Mutating a minibinder against a DUF4145 domain-containing protein

The target was a DUF4145 domain-containing protein from Alphaproteobacteria.

Target sequence: MIGGNSNFAFFQKIEPQVYRLGILAECSFAEDPNTCLIKLRQLAELTAQLTASRYGLEIHPSENIADILRRLKFECSLPEEVGALFHSLRIAGNQAAHGSADDHAGALNGLKLARQLAIWYSRTFRNPADKFGPFVPPARPTDARAVSAPSESLRIHTSAVF

Starting binder sequence: DKFEELKKELKIAAKEFFKYAESGNEEDDKIALKLSNIIFSIIDKMKDNGFYFEDEYLEFMLEIFQ

All structures and binding effects here were predicted by a model, and experiments might show otherwise.

Candidate 1. Isoleucine in place of Tyr57 likely made the binder looser than the starting design, which remained the running best. From the binder's third helix, either side chain lay against the target's Gln116. But the binder shifted, losing hydrogen bonds to the target's Ser88 and Phe135 backbone, so the larger tyrosine may have helped seat it.

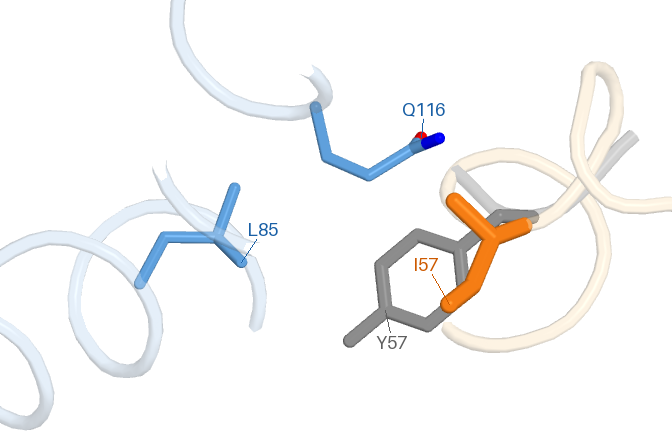
Isoleucine in place of Tyr57 near target Leu85 and Gln116, with the old side chain gray, the new one orange and target residues blue. Each close-up shows one of several predicted models, with close polar atoms joined by dashes; the text follows the consensus of the predictions, so the two can differ.

Candidate 2. Per the model, leucine in place of Phe17 probably impaired recognition of the target. This first-helix phenylalanine had touched the target's Ala84 and His87, whereas leucine reached only Ala84, and the binder moved. The ring's breadth seemed useful for spanning both residues.

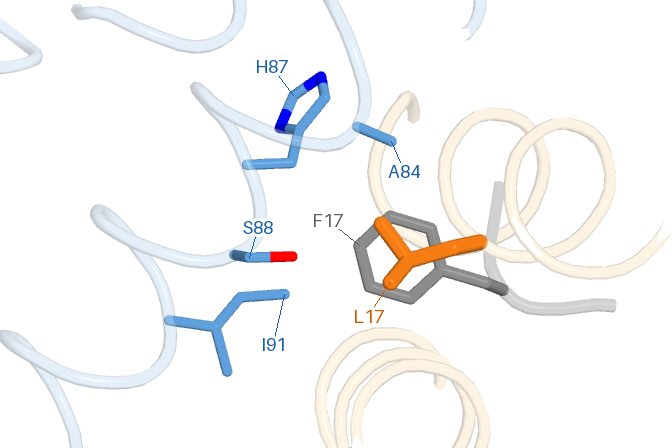
Leucine in place of Phe17, with target Ala84, His87, Ser88 and Ile91.

Candidate 3. The binder received proline in place of Phe17 and valine in place of Phe65, and its predicted grip loosened greatly. Phe17 had met the target's Ala84 and His87, and third-helix Phe65 its Glu81; now the binder could not be reliably placed. Proline may have disrupted the first helix, though the two mutations were not separated.

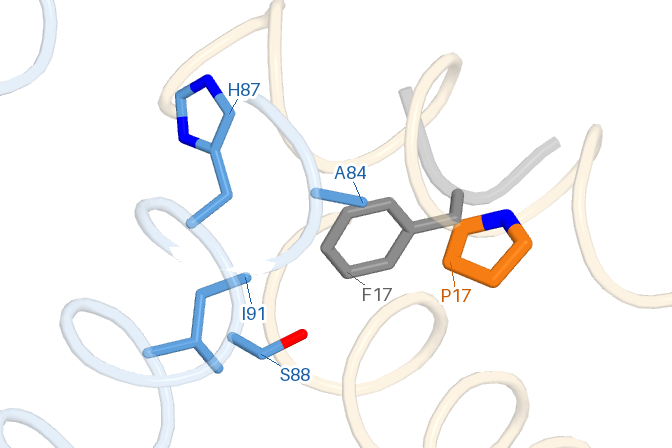
Proline in place of Phe17, with target Ala84, His87, Ser88 and Ile91.

Candidate 4. With glutamate in place of Lys34 and leucine in place of Phe65, the complex was predicted to form about as readily, and neither mutation was kept. Position 34, in the second helix, had no lasting target contact before or after. Leucine only grazed the target's Glu81, where phenylalanine had rested, suggesting that this ring was dispensable.

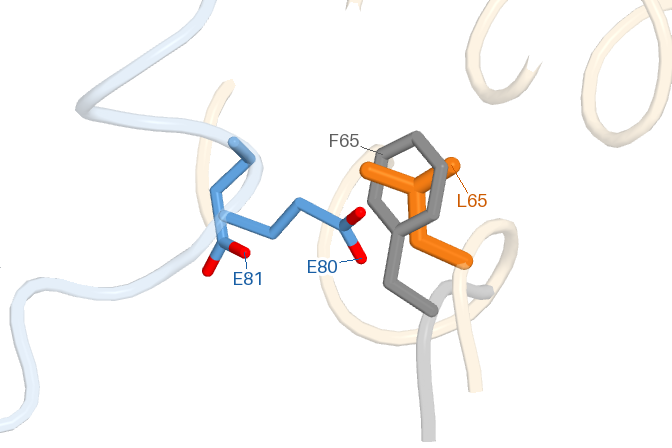
Leucine in place of Phe65, beside target Glu80 and Glu81.

Candidate 5. Histidine in place of Phe17, with isoleucine in place of Tyr57, likely made a looser binder than the running best. On the target, His17 kept Ala84 but traded His87 for a hydrogen bond to Ser88, while Ile57 still met Gln116. Hydrogen bonds from the binder's loop to the target's Phe135 and Arg123 disappeared. Since Ile57 alone had been unfavorable, histidine's share was unclear.

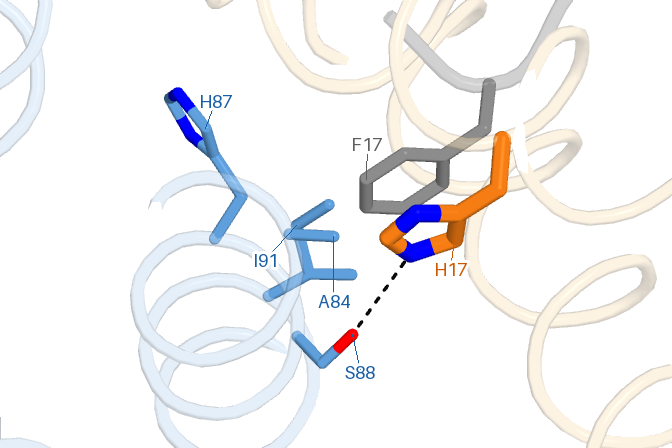
Histidine in place of Phe17, with target Ala84, His87, Ser88 and Ile91.

Candidate 6. Per the model, isoleucine in place of Phe17 and alanine in place of Leu33 probably impaired recognition severely. No dependable binding arrangement emerged. Leu33, in the second helix, had covered the target's Ile91, Ala92 and Gln95, next to Phe17's patch. Shrinking both side chains plausibly removed too much nonpolar surface.

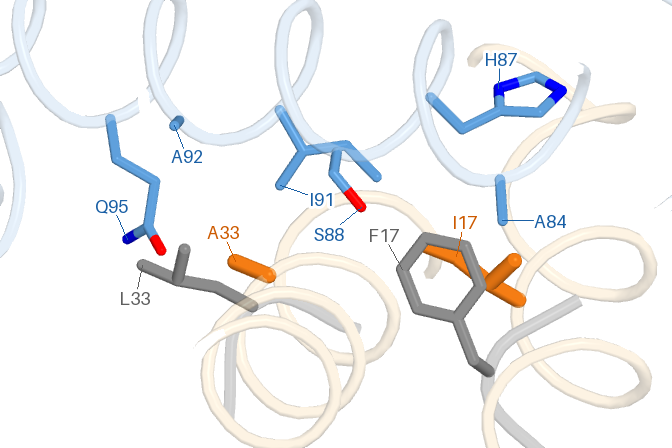
Isoleucine in place of Phe17 and alanine in place of Leu33, with target Ala84, His87, Ile91, Ala92 and Gln95.

Candidate 7. The binder was altered by arginine in place of Phe65. Its computed grip stayed about the same, and the running best stood. Arginine left the target's Glu81 for a salt bridge with neighboring Glu80, a natural pairing of charges. Losses elsewhere, including the binder's Met61 contact with Glu81, may have offset it.

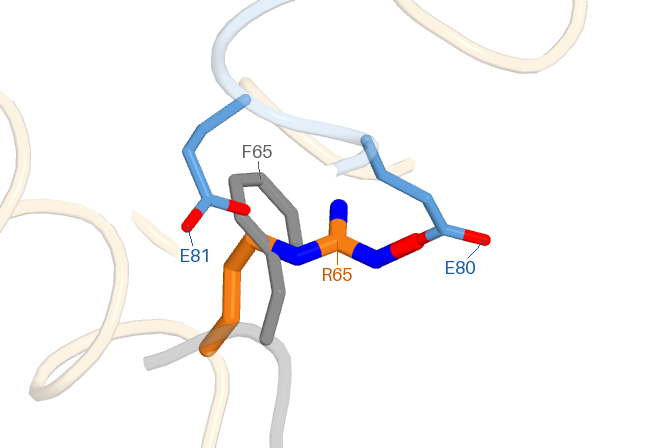
Arginine in place of Phe65, beside target Glu80 and Glu81.

Candidate 8. With histidine in place of Phe40, the modelled complex formed about as readily, and the mutation was set aside. This second-helix position retained the target's Leu113 and added a hydrogen bond to its Asn109, while the binder's Glu59 lost a salt bridge to target Arg123. A polar ring appeared acceptable, without net benefit.

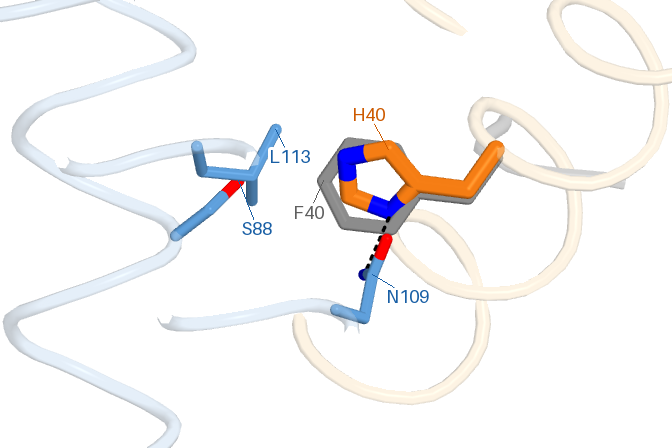
Histidine in place of Phe40, with target Ser88, Asn109 and Leu113.

Candidate 9. Tryptophan in place of Phe18 and leucine in place of Glu54 likely made the binder looser. In the first helix, tryptophan kept the target's Glu80, Gly83 and Ala84 and added His87, which the binder's Phe17 and Ala21 lost as it shifted. In the loop, leucine gave up glutamate's hydrogen bond to the target's Phe135 backbone. Crowding, the lost bond or both could have been responsible.

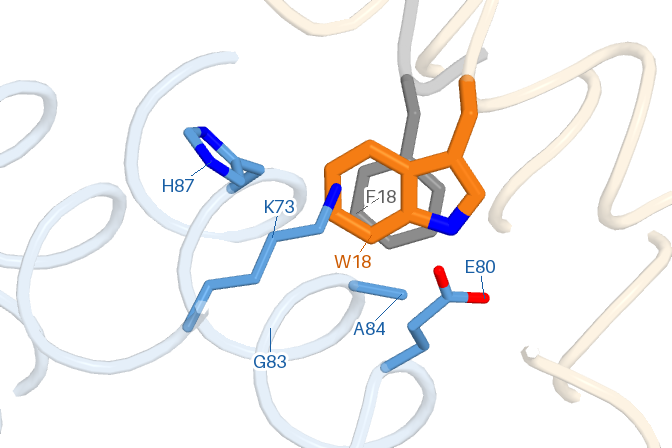
Tryptophan in place of Phe18, with target Glu80, Gly83, Ala84 and His87.

Candidate 10. Per the model, serine in place of Asp44 and arginine in place of Leu58 probably impaired recognition. Neither residue at 44 consistently met the target. Third-helix Leu58 had nestled against the target's Ile119 and Trp120, whereas arginine merely brushed Pro79, Glu81 and Trp120. A charge presumably suited that nonpolar patch poorly, although serine's part was not isolated.

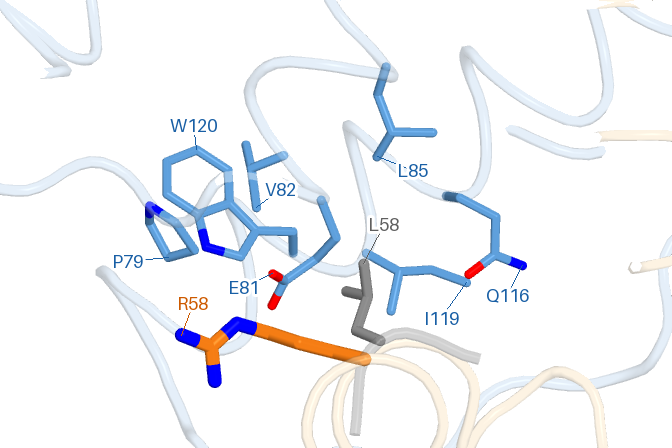
Arginine in place of Leu58, with target Pro79, Glu81, Ile119 and Trp120.

Candidate 11. The binder took asparagine in place of Asp44 and leucine in place of Phe65. Its predicted grip tightened, and both mutations entered the running best. Position 44 still lacked a steady partner, and Leu65, unlike phenylalanine, only skimmed the target's Glu81. In the binder's loop, Glu54 gained a backbone hydrogen bond to target Gln116, and Asp55 a salt bridge to target Arg123. The mutated residues' own contacts did not explain the gain, and neither could be credited alone.

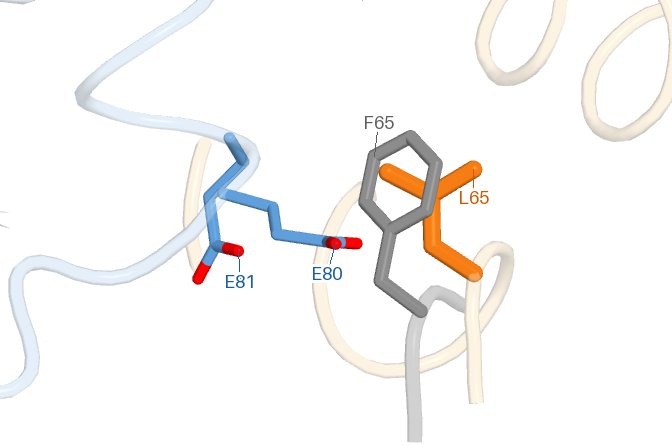
Leucine in place of Phe65, beside target Glu80 and Glu81.

Candidate 12. With histidine in place of Leu62, the complex was predicted to form more readily, and this became the running best. From the third helix, leucine had simply leaned on the target's Glu81. Histidine preserved that contact and added a hydrogen bond, which probably suited the acidic residue better. Elsewhere, the binder's Glu22 reached target His87 and its Leu65 reached target Glu80, though its Asp55 salt bridge was lost.

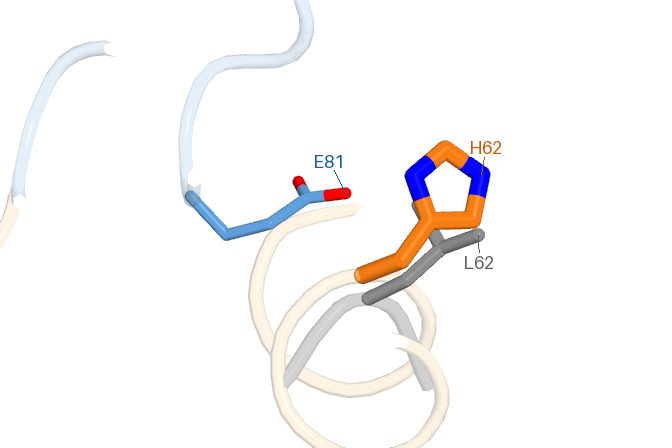
Histidine in place of Leu62, beside target Glu81.

Candidate 13. Isoleucine in place of Tyr57, tried on this new running best, likely made a far looser binder. Isoleucine kept the target's Gln116 and even added Phe162, but the recently gained contacts of the binder's Glu22 and Leu65 vanished. These modest changes did not readily explain so large a drop.

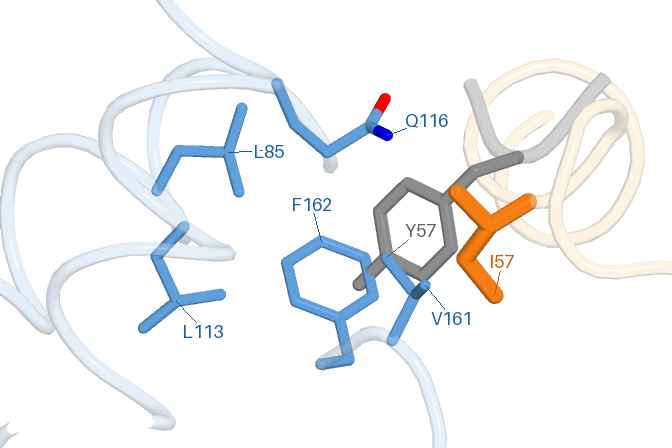
Isoleucine in place of Tyr57, with target Leu85, Leu113, Gln116 and Phe162.

Candidate 14. Per the model, methionine in place of Phe40 probably left recognition intact, and it was not adopted. Phenylalanine by now rested on the target's Asn109, and methionine touched both Asn109 and Leu113. As with histidine, the site seemed to accept another fairly large side chain.

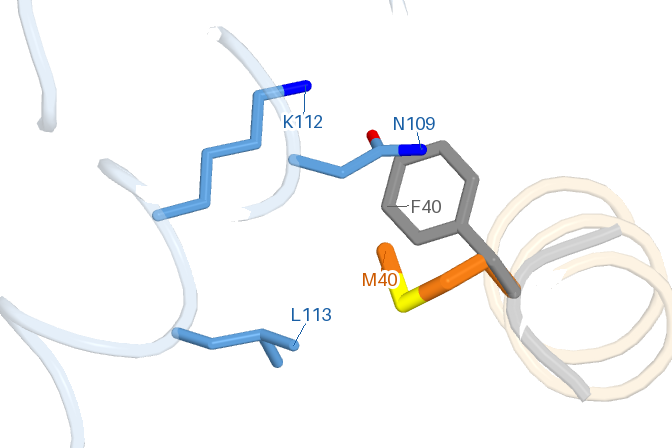
Methionine in place of Phe40, with target Asn109, Lys112 and Leu113.

Candidate 15. The binder was altered by isoleucine in place of Leu33, and its computed grip loosened. Isoleucine held the target's Ile91 and Gln95 but missed Ala92, and the binder's Phe18 slipped off target Ala84. Because these side chains are isomers, shape was the likely cause: isoleucine branches closer to the backbone.

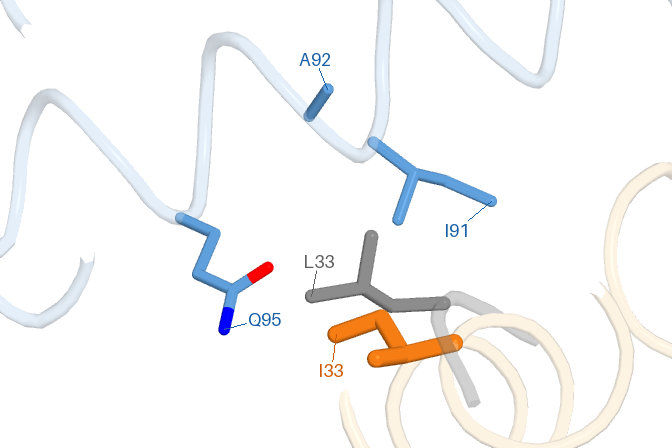
Isoleucine in place of Leu33, with target Ile91, Ala92 and Gln95.

Candidate 16. With tyrosine in place of Glu54, the modelled complex formed less readily. Glu54 had lain against the target's Pro134 and Phe135, with backbone-mediated hydrogen bonds to Phe135 and Gln116. Tyrosine made no persistent contact, apparently costing the binder's loop an anchor.

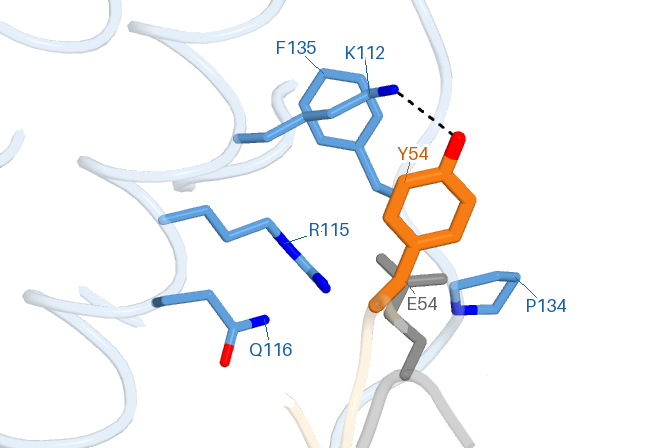
Tyrosine in place of Glu54, with target Arg115, Gln116, Pro134 and Phe135.

Candidate 17. Aspartate in place of Glu26 and isoleucine in place of Tyr57 likely made the binder looser. Second-helix Glu26 had hydrogen-bonded to the target's His98; aspartate, one carbon shorter, apparently fell short. Ile57 still touched target Gln116, but its earlier showings left the cost of aspartate uncertain.

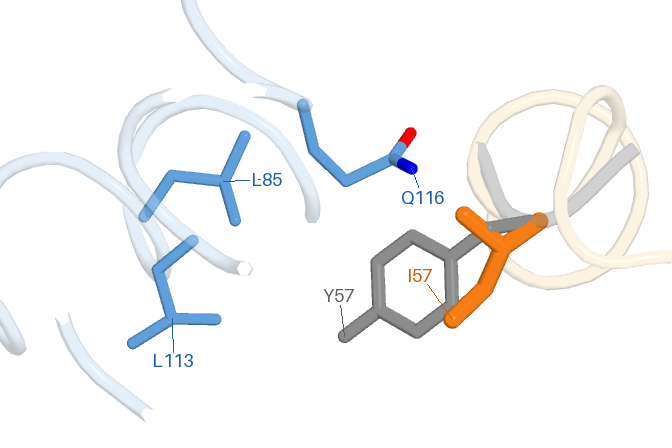
Isoleucine in place of Tyr57, with target Leu85, Leu113 and Gln116.

Candidate 18. Per the model, methionine in place of Phe40 and isoleucine in place of Tyr57 probably impaired recognition. The positions kept their respective target partners, Asn109 and Gln116, but the binder shifted and its Glu22 and Leu65 each lost a contact. Methionine alone had been neutral and isoleucine alone harmful, which pointed to isoleucine.

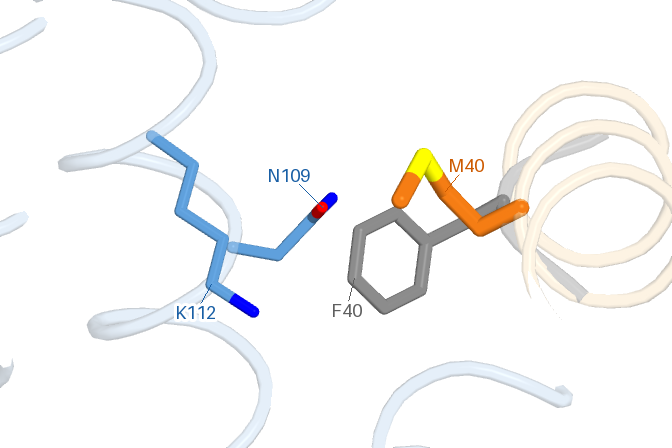
Methionine in place of Phe40, with target Asn109 and Lys112.

The best design overall was candidate 12, carrying asparagine in place of Asp44, histidine in place of Leu62 and leucine in place of Phe65. It was predicted to bind far better than the starting design, with a confidently modelled interface.

Final binder sequence: DKFEELKKELKIAAKEFFKYAESGNEEDDKIALKLSNIIFSIINKMKDNGFYFEDEYLEFMHEILQ

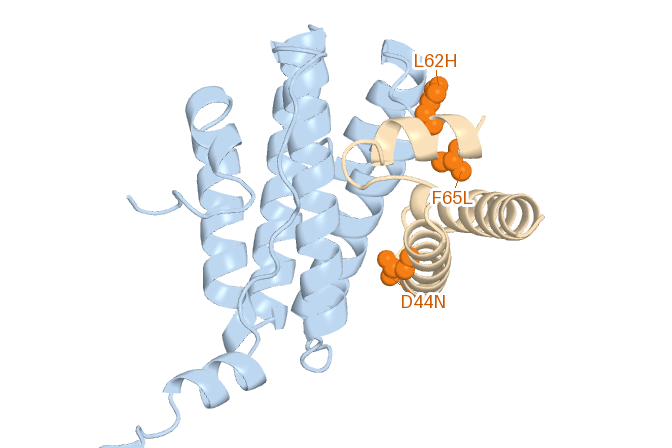
The whole final complex, with the target pale blue, the binder pale orange and side chains that differ from the start as orange spheres.

So what did this target want? Along its helical stretch from Glu80 to Gln95, the predictions favored well-fitted nonpolar side chains on the binder: phenylalanines at 17 and 18 and leucine at 33. They also favored keeping Tyr57 against the target's Gln116 and, less certainly, Leu58 against its Trp120.

Among polar contacts, the predictions favored Glu54 beside the target's Phe135 backbone and a hydrogen-bonding histidine at 62 facing its Glu81. The binder's Glu22 and Asp29 paired with target Lys73 and Arg90, and its Glu26 with target His98, though none of these three was tested alone. Binder positions 40 and 65 were more permissive, and Asn44 with Leu65 was favored as a pair.

The predictions argued against smaller or helix-breaking residues at binder position 17, isoleucine at 33 or 57, tyrosine at 54 and, from paired mutations only, leucine at 54, tryptophan at 18 and arginine at 58. An added contact was no guarantee of tighter predicted binding, so each mutation had to be judged across the whole interface.